Client: The target is the putative arsenical resistance operon repressor ArsR2 from Halalkalicoccus.

Target sequence: MNGTNRLQENAGSTTGEEGACCTPARRPDATAVETDVRLLSTLANETRYEALLVLADSEEELCACEIEGALPVSQSAISQALSALYAAGLVERRKDGRWRYYRTSERARTLLATLDAVREDRR

Starting binder: VSWREIIENREKPSDGELMLRDLLRQQRQGQADPEAAAFLAAVEGGDAEALRSTFIAIFRRYYPGDPEEEARSMAEAFVEFIEEIRRRQ

The two are predicted to dock like this:
Amino acid sequence: MNGTNRLQENAGSTTGEEGACCTPARRPDATAVETDVRLLSTLANETRYEALLVLADSEEELCACEIEGALPVSQSAISQALSALYAAGLVERRKDGRWRYYRTSERARTLLATLDAVREDRR
Amino acid sequence: VSWREIIENREKPSDGELMLRDLLRQQRQGQADPEAAAFLAAVEGGDAEALRSTFIAIFRRYYPGDPEEEARSMAEAFVEFIEEIRRRQ
């Protein structure tokens, strides 16, 4: 029962016929799916997306007060948006005393460039 | 010069000052809930512990994605600011 019987139990599946209808499609990586869905869900909100665009269009880091001044929404909506963007890795933050300053992350800039390209490329 | 006037007229309000302004606005509109009322009372005359604990509760509502250590760090900075204002009164 030992050793050699285990080799026989590895009776092969059919492996030489890619694209046959009996061959199931490859499942996507579950980690990538979860990560991407979380990121896209974060952006599927007008306040969060507008806040991200305000930061992306700025040449300087902005504090919460400057972002609030740019958008016609409540302070609590701005603070919650910045908190969500930070938690998703879409903005970076540094603290200077009682102020916090925000800028887009490299991930956010890459995503925004992709969205611009898709919007312009109506394929 | 009252602390309310100081807060309302700052040209570059910090995160904590923005929260405070927003809660003062809600209070004037009759919309401040008990948690907001506790924070505003602490700013009016509470000790450092009352300021810190009520600030953290409000901060978590405004910045729910932030870690607890950030809330505590911001609370300590806010306590120092309020104590500075009180020294000038």
């Amino acid at each position: 029962m030992n050793g050699t019987n285990r080799l026989q139990e590895n009776a092969g599946s059919t492996t030489g016929e890619e694209g046959a209808c009996c061959t199931p499609a490859r499942r996507p990586d579950a980690t990538a799916v979860e990560t991407d869905v979380r990121l896209l869900s974060t952006l599927a909100n007008e306040t969060r997306y507008e806040a991200l665009l305000v930061l992306a269009d700025s040449e300087e880091e902005l504090c919460a007060c400057e972002i609030e001044g740019a958008l016609p929404v409540s302070q609590s909506a701005i603070s919650q948006a910045l908190s969500a963007l930070y938690a998703a890795g879409l903005v970076e933050r540094r603290k200077d005393g009682r102020w916090r300053y925000y800028r887009t992350s490299e991930r956010a800039r890459t995503l925004l460039a992709t969205l611009d390209a898709v919007r312009e490329d109506r394929r | 010069v009252s602390w309310r006037e100081i807060i309302e007229n700052r040209e570059k309000p910090s995160d904590g000052e923005l929260m405070l302004r927003d809660l003062l606005r809600q209070q004037r509109q009759g919309q401040a809930d008990p948690e907001a009322a506790a924070f505003l009372a602490a700013v009016e005359g509470g000790d450092a512990e009352a300021l810190r604990s009520t600030f953290i509760a409000i901060f978590r509502r405004y910045y729910p994605g932030d870690p607890e250590e950030e809330a505590r760090s911001m609370a300590e900075a806010f306590v120092e600011f309020i104590e500075e204002i009180r020294r000038r009164q």

Consultant: All structures and binding effects here come from computation, not measurement.

Client: What does binder Asp22 to Ser do?

Consultant: Predicted binding is weaker. Either side chain, on the binder's second helix, rests against target Gln75, so the contacts don't explain the drop.

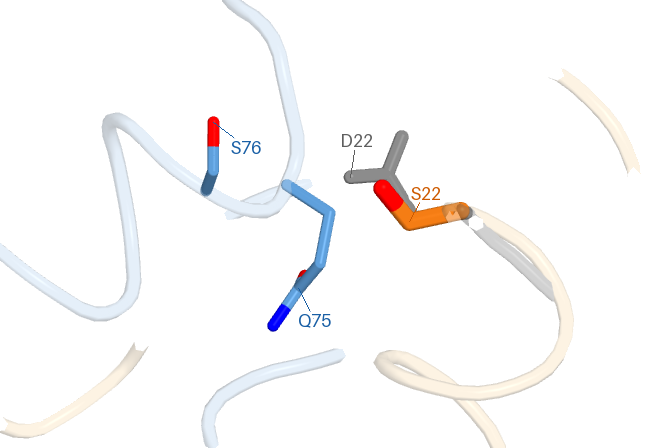
Asp22 to Ser near target Gln75 and Ser76, with the old side chain gray, the new one orange and target residues blue. Throughout, dashed lines are the polar contacts of just the one model drawn; the text follows the consensus of the predictions, so the two can differ.

Client: And Asp15 to Val, on the same helix?

Consultant: This mutant ranks lower. Valine still touches target Arg100 and adds a backbone hydrogen bond with target Arg98, but cannot keep aspartate's salt bridge to Arg100. Binder Lys12 also loses its hydrogen bond to target Tyr101. The missing charge is a likely cause.

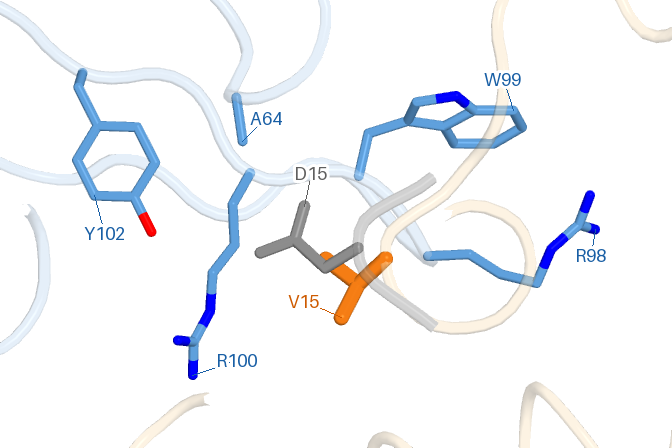
Asp15 to Val beside target Arg98 and Arg100.

Client: What about Asp15 to Glu with Ser73 to Glu?

Consultant: Predicted binding is stronger, and this becomes the incumbent. The longer Glu15 keeps the bridge to target Arg100, reaches target Ala64 and hydrogen-bonds to target Tyr102. On the binder's fifth helix, Glu73 replaces a hydrogen bond to target Lys95 with a salt bridge. Both acids suit this basic surface, though their contributions can't be separated.

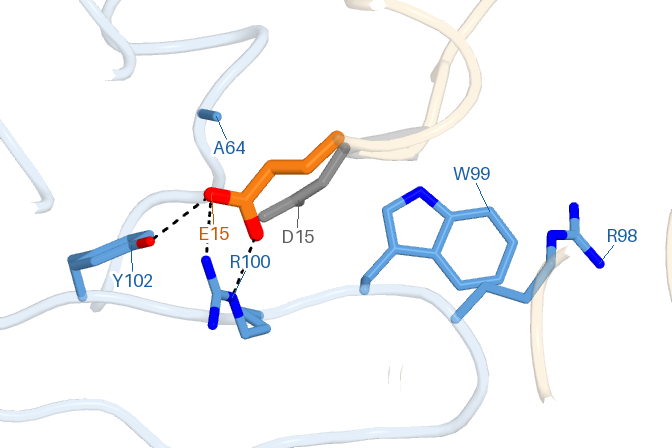
Asp15 to Glu among target Ala64, Arg100 and Tyr102.

Client: How does Gly65 to Tyr, in a binder loop, fare?

Consultant: The predicted effect is positive, so the incumbent now carries Tyr65 too. Glycine offers only a backbone hydrogen bond to target Ser83. Tyrosine keeps it, lays its ring against target Ser83 and Ala84, and hydrogen-bonds to target Arg48. Covering more of that helical surface probably helps.

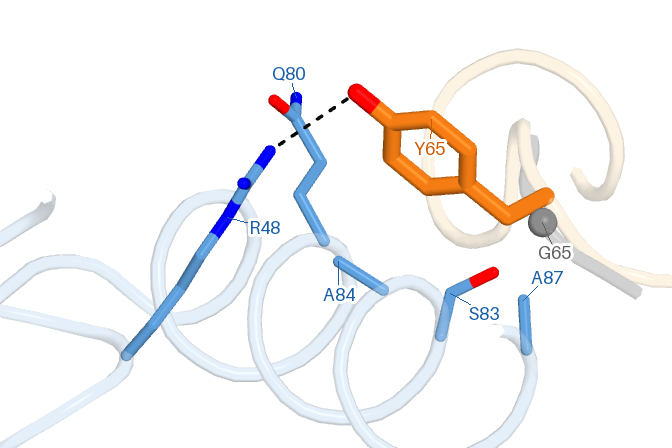
Gly65 to Tyr near target Arg48, Ser83 and Ala84.

Client: Tyr63 to Lys together with Phe81 to Tyr?

Consultant: Predicted binding is much weaker. Lys63 keeps the loop's contact with target Ser79 and Ser83 and gains hydrogen bonds, but brings a positive charge close to target Arg100. Binder Tyr81 touches target Arg98 as phenylalanine does. Repulsion is plausible, although neither edit is tested alone.

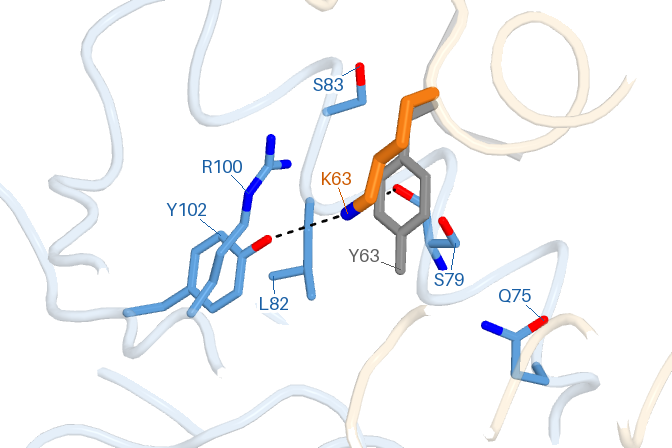
Tyr63 to Lys near target Ser79, Ser83 and Arg100.

Client: And the opposite charge, Tyr63 to Asp?

Consultant: It ranks lower, despite new salt bridges to target Arg93 and Arg100. Contact with target Ser79 goes, as do the hydrogen bonds from binder Tyr65 to target Arg48 and binder Asp66 to target Ser83. Position 63 may need its ring more than either charge.

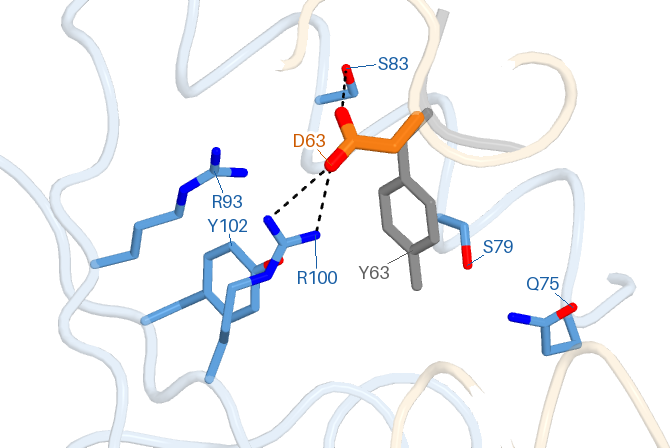
Tyr63 to Asp near target Ser83, Arg93 and Arg100.

Client: What happens with Arg60 to Lys?

Consultant: Predicted binding is essentially unchanged, and the incumbent stays. Neither residue, on the binder's fourth helix, makes lasting contact with the target.

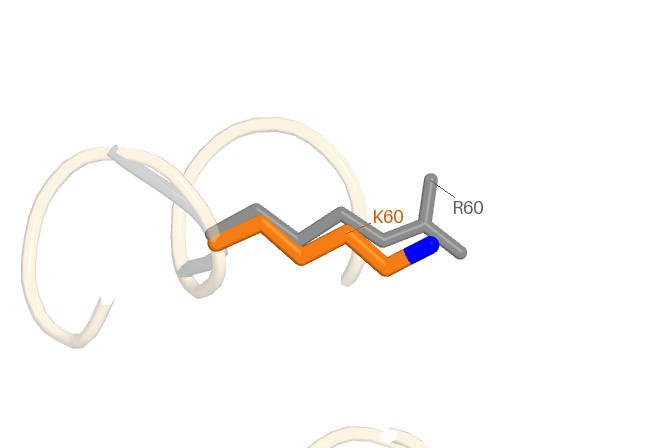
Arg60 to Lys, with no target residue near enough to draw.

Client: Ser53 to Glu with Tyr65 to Phe?

Consultant: The mutant ranks about level and isn't kept. Binder position 53 stays off the interface. Phe65 loses the hydrogen bond to target Arg48 but still covers target Ser83 and Ala84 and also touches Ala87. That suggests the ring matters more than the hydroxyl.

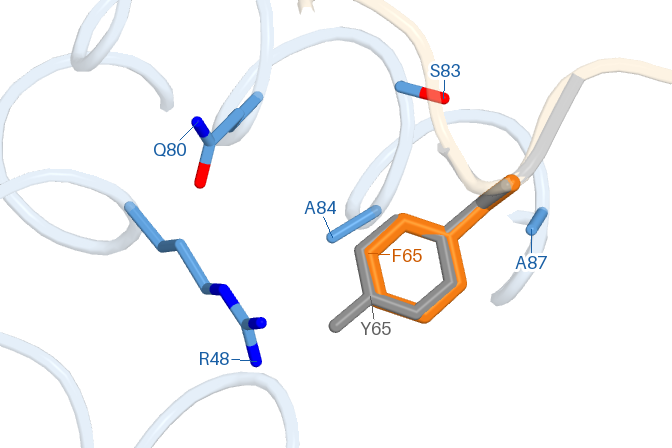
Tyr65 to Phe near target Arg48, Ser83, Ala84 and Ala87.

Client: What about Asp22 to Ser on the present incumbent?

Consultant: This time predicted binding is about the same, and Asp22 stays. Both residues again touch target Gln75. The earlier penalty may depend on the surrounding design, but the contacts don't show how.

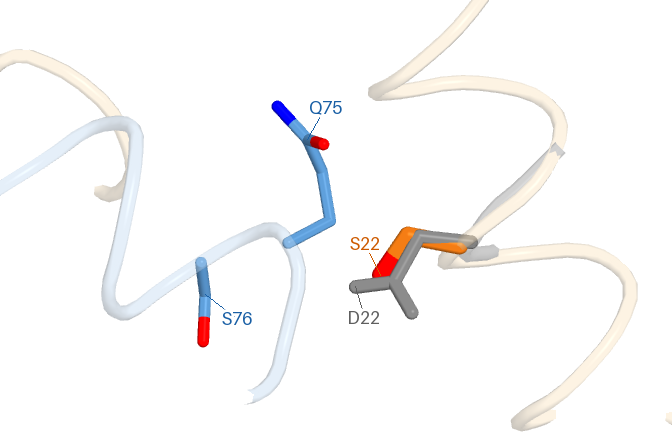
Asp22 to Ser beside target Gln75 and Ser76.

Client: And Glu70 to Gln, on the fifth helix?

Consultant: The predicted effect is neutral, so Glu70 remains. Its salt bridges to target Arg93, Lys95 and Arg100 give way to hydrogen bonds with the arginines. A polar amide appears sufficient, perhaps because binder Glu15, Asp66 and Glu73 still supply negative charge.

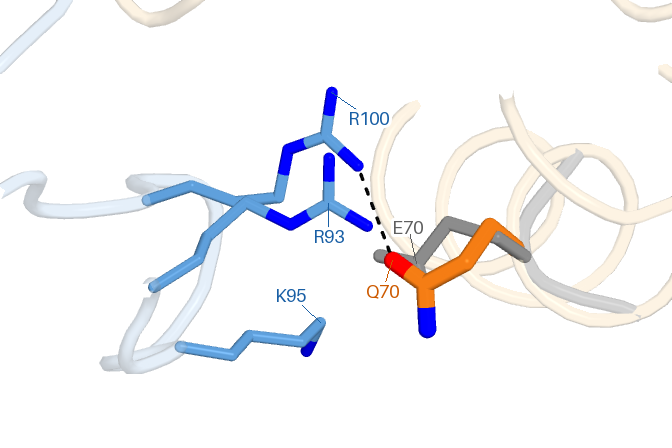
Glu70 to Gln facing target Arg93, Lys95 and Arg100.

Client: Glu15 to Tyr with Leu18 to Gln?

Consultant: This pair ranks far lower. Tyr15 still hydrogen-bonds to target Tyr102 but loses the Arg100 salt bridge. Binder Leu18 nestles against target Ala64, Cys65 and Gln75; glutamine hydrogen-bonds to Gln75 but puts a polar group beside the other two. Either the lost charge or the lost hydrophobic character could be responsible.

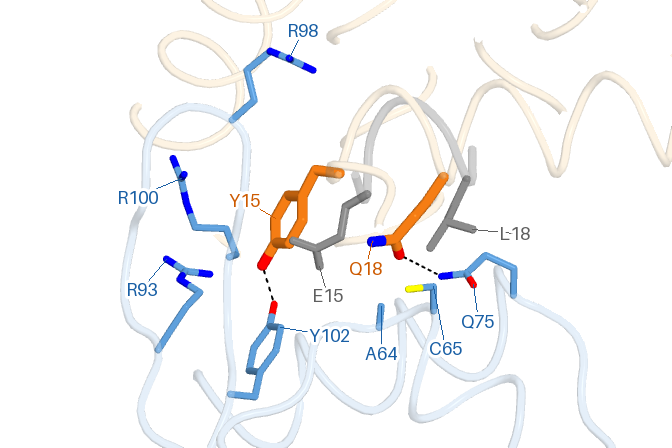
Glu15 to Tyr and Leu18 to Gln near target Ala64, Cys65, Gln75, Arg100 and Tyr102.

Client: How about Leu18 to His with Asp66 to Gln?

Consultant: Predicted binding is sharply reduced, and the binder can't be placed reliably, so its new contacts are unknown. In the incumbent, loop residue Asp66 hydrogen-bonds to target Ser83 and bridges to target Arg93 and Arg100. Removing that charge while altering Leu18 may loosen separate anchors at once.

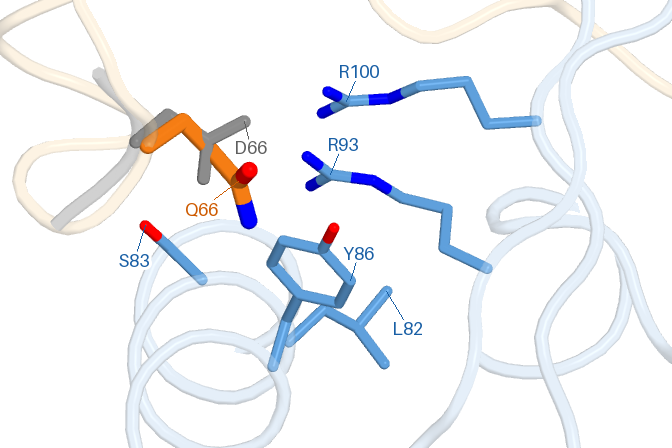
Asp66 to Gln, laid onto the incumbent's pose, near target Ser83, Arg93 and Arg100.

Client: Asp66 to Ser with Glu70 to Val?

Consultant: The predicted effect is strongly negative, with no dependable binding pose. Both original acids pair with target Arg93 and Arg100. Since Gln70 is tolerated, losing the charge at 70 alone seems an unlikely explanation. Losing Asp66, losing polarity at 70, or both may be the cause.

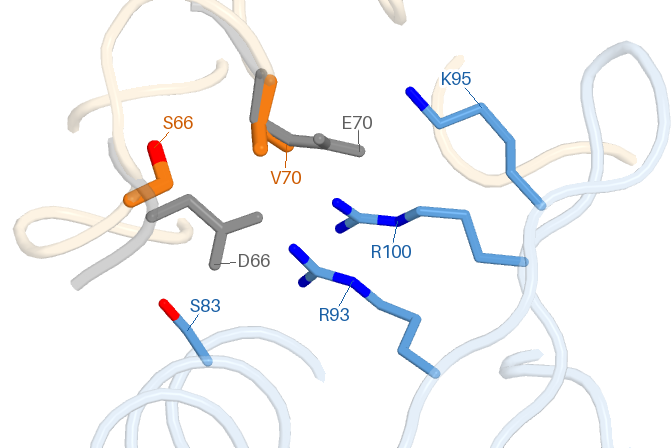
Glu70 to Val and Asp66 to Ser, laid onto the incumbent's pose, near target Ser83, Arg93, Lys95 and Arg100.

Client: What of Glu15 to Asp with Pro64 to Ile?

Consultant: Predicted binding is reduced. The shorter Asp15 keeps the bridge to target Arg100 but no longer reaches target Ala64 or Tyr102. In the binder loop, Ile64 gives up proline's contact with target Gln80 and only grazes Ser83. Either loss could matter.

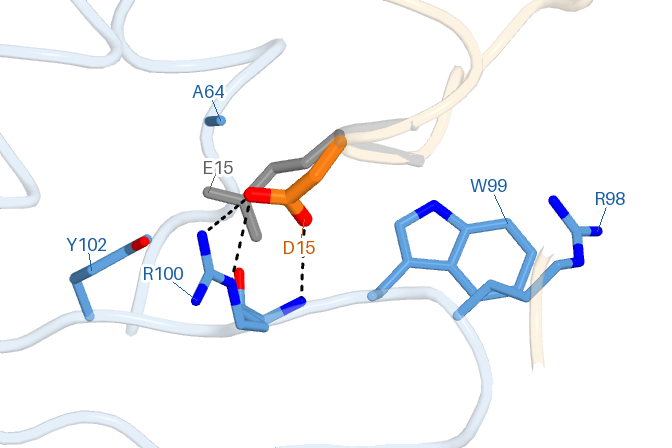
Glu15 to Asp near target Ala64, Arg100 and Tyr102.

Client: Glu17 to Asp with Ala77 to Asp?

Consultant: The ranking hardly moves, and the incumbent stands. Binder Asp17 preserves the salt bridge to target Arg98. Ala77 only brushes that arginine, whereas Asp77 pairs with target Lys95, which loses its bridges to binder Glu70 and Glu73. The added acid seems merely to swap the lysine's partners.

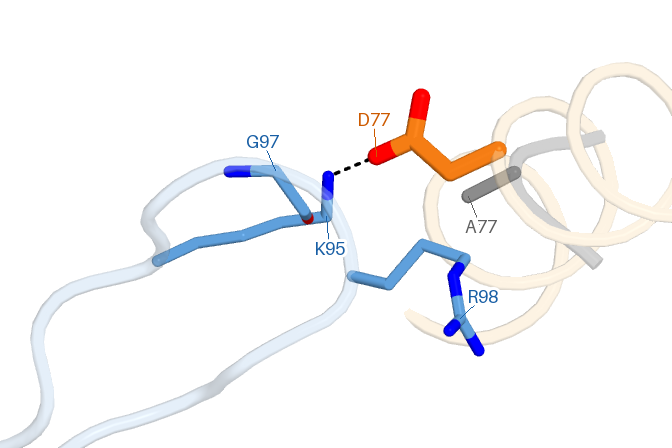
Ala77 to Asp near target Lys95 and Arg98.

Client: And Lys12 to Ser with Glu15 to Leu?

Consultant: Predicted binding is far weaker. In its binder loop, Ser12 keeps the backbone hydrogen bond to target Trp99 but loses lysine's contacts with target Cys63 and Tyr101. Leu15 touches target Arg100 without a salt bridge and loses the hydrogen bond to Tyr102. This fits the Val15 and Tyr15 mutants, though Ser12 may contribute too.

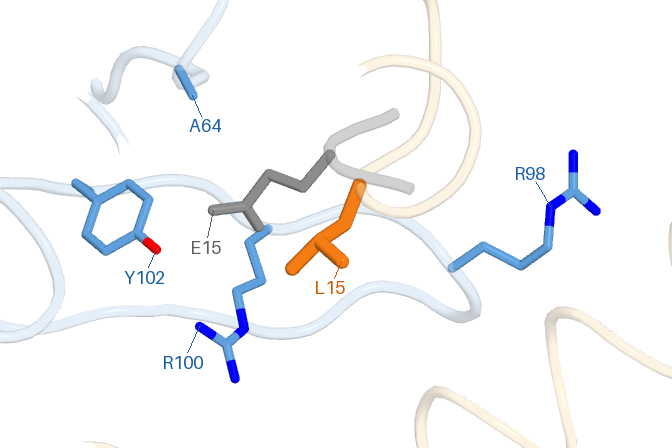
Glu15 to Leu near target Ala64, Arg100 and Tyr102.

Client: Which design is best overall?

Consultant: The incumbent, carrying Asp15 to Glu, Ser73 to Glu and Gly65 to Tyr. It ranks far higher than the start, with a confidently predicted interface.

Final binder: VSWREIIENREKPSEGELMLRDLLRQQRQGQADPEAAAFLAAVEGGDAEALRSTFIAIFRRYYPYDPEEEAREMAEAFVEFIEEIRRRQ

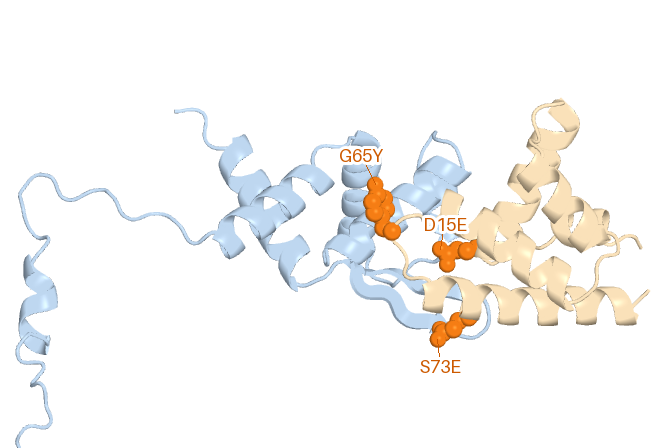
The final complex, with the target pale blue, the binder pale orange and the changed side chains as orange spheres.

Client: So what does this target want from a binder?

Consultant: The predictions favor acids facing the target's Arg93, Lys95 and Arg100. Binder position 15 does best with a negative charge, probably glutamate for its reach to target Tyr102. Asp66 looks important and Glu73 suits target Lys95, though both are only changed alongside other edits. Binder position 70 accepts glutamate or glutamine, and 17 appears to take either acid.

Against the target helix bearing Ser79, Ser83 and Ala84, they favor aromatic rings: tyrosine at binder position 63, and tyrosine or phenylalanine at 65. Binder Lys12, Leu18 and Pro64 seem worth keeping, again on evidence from paired edits.

Avoid uncharged residues at 15, either charge in place of Tyr63, and stripping the acids from 66 and 70 together. Extra salt bridges bring no predicted gain here when they displace existing contacts.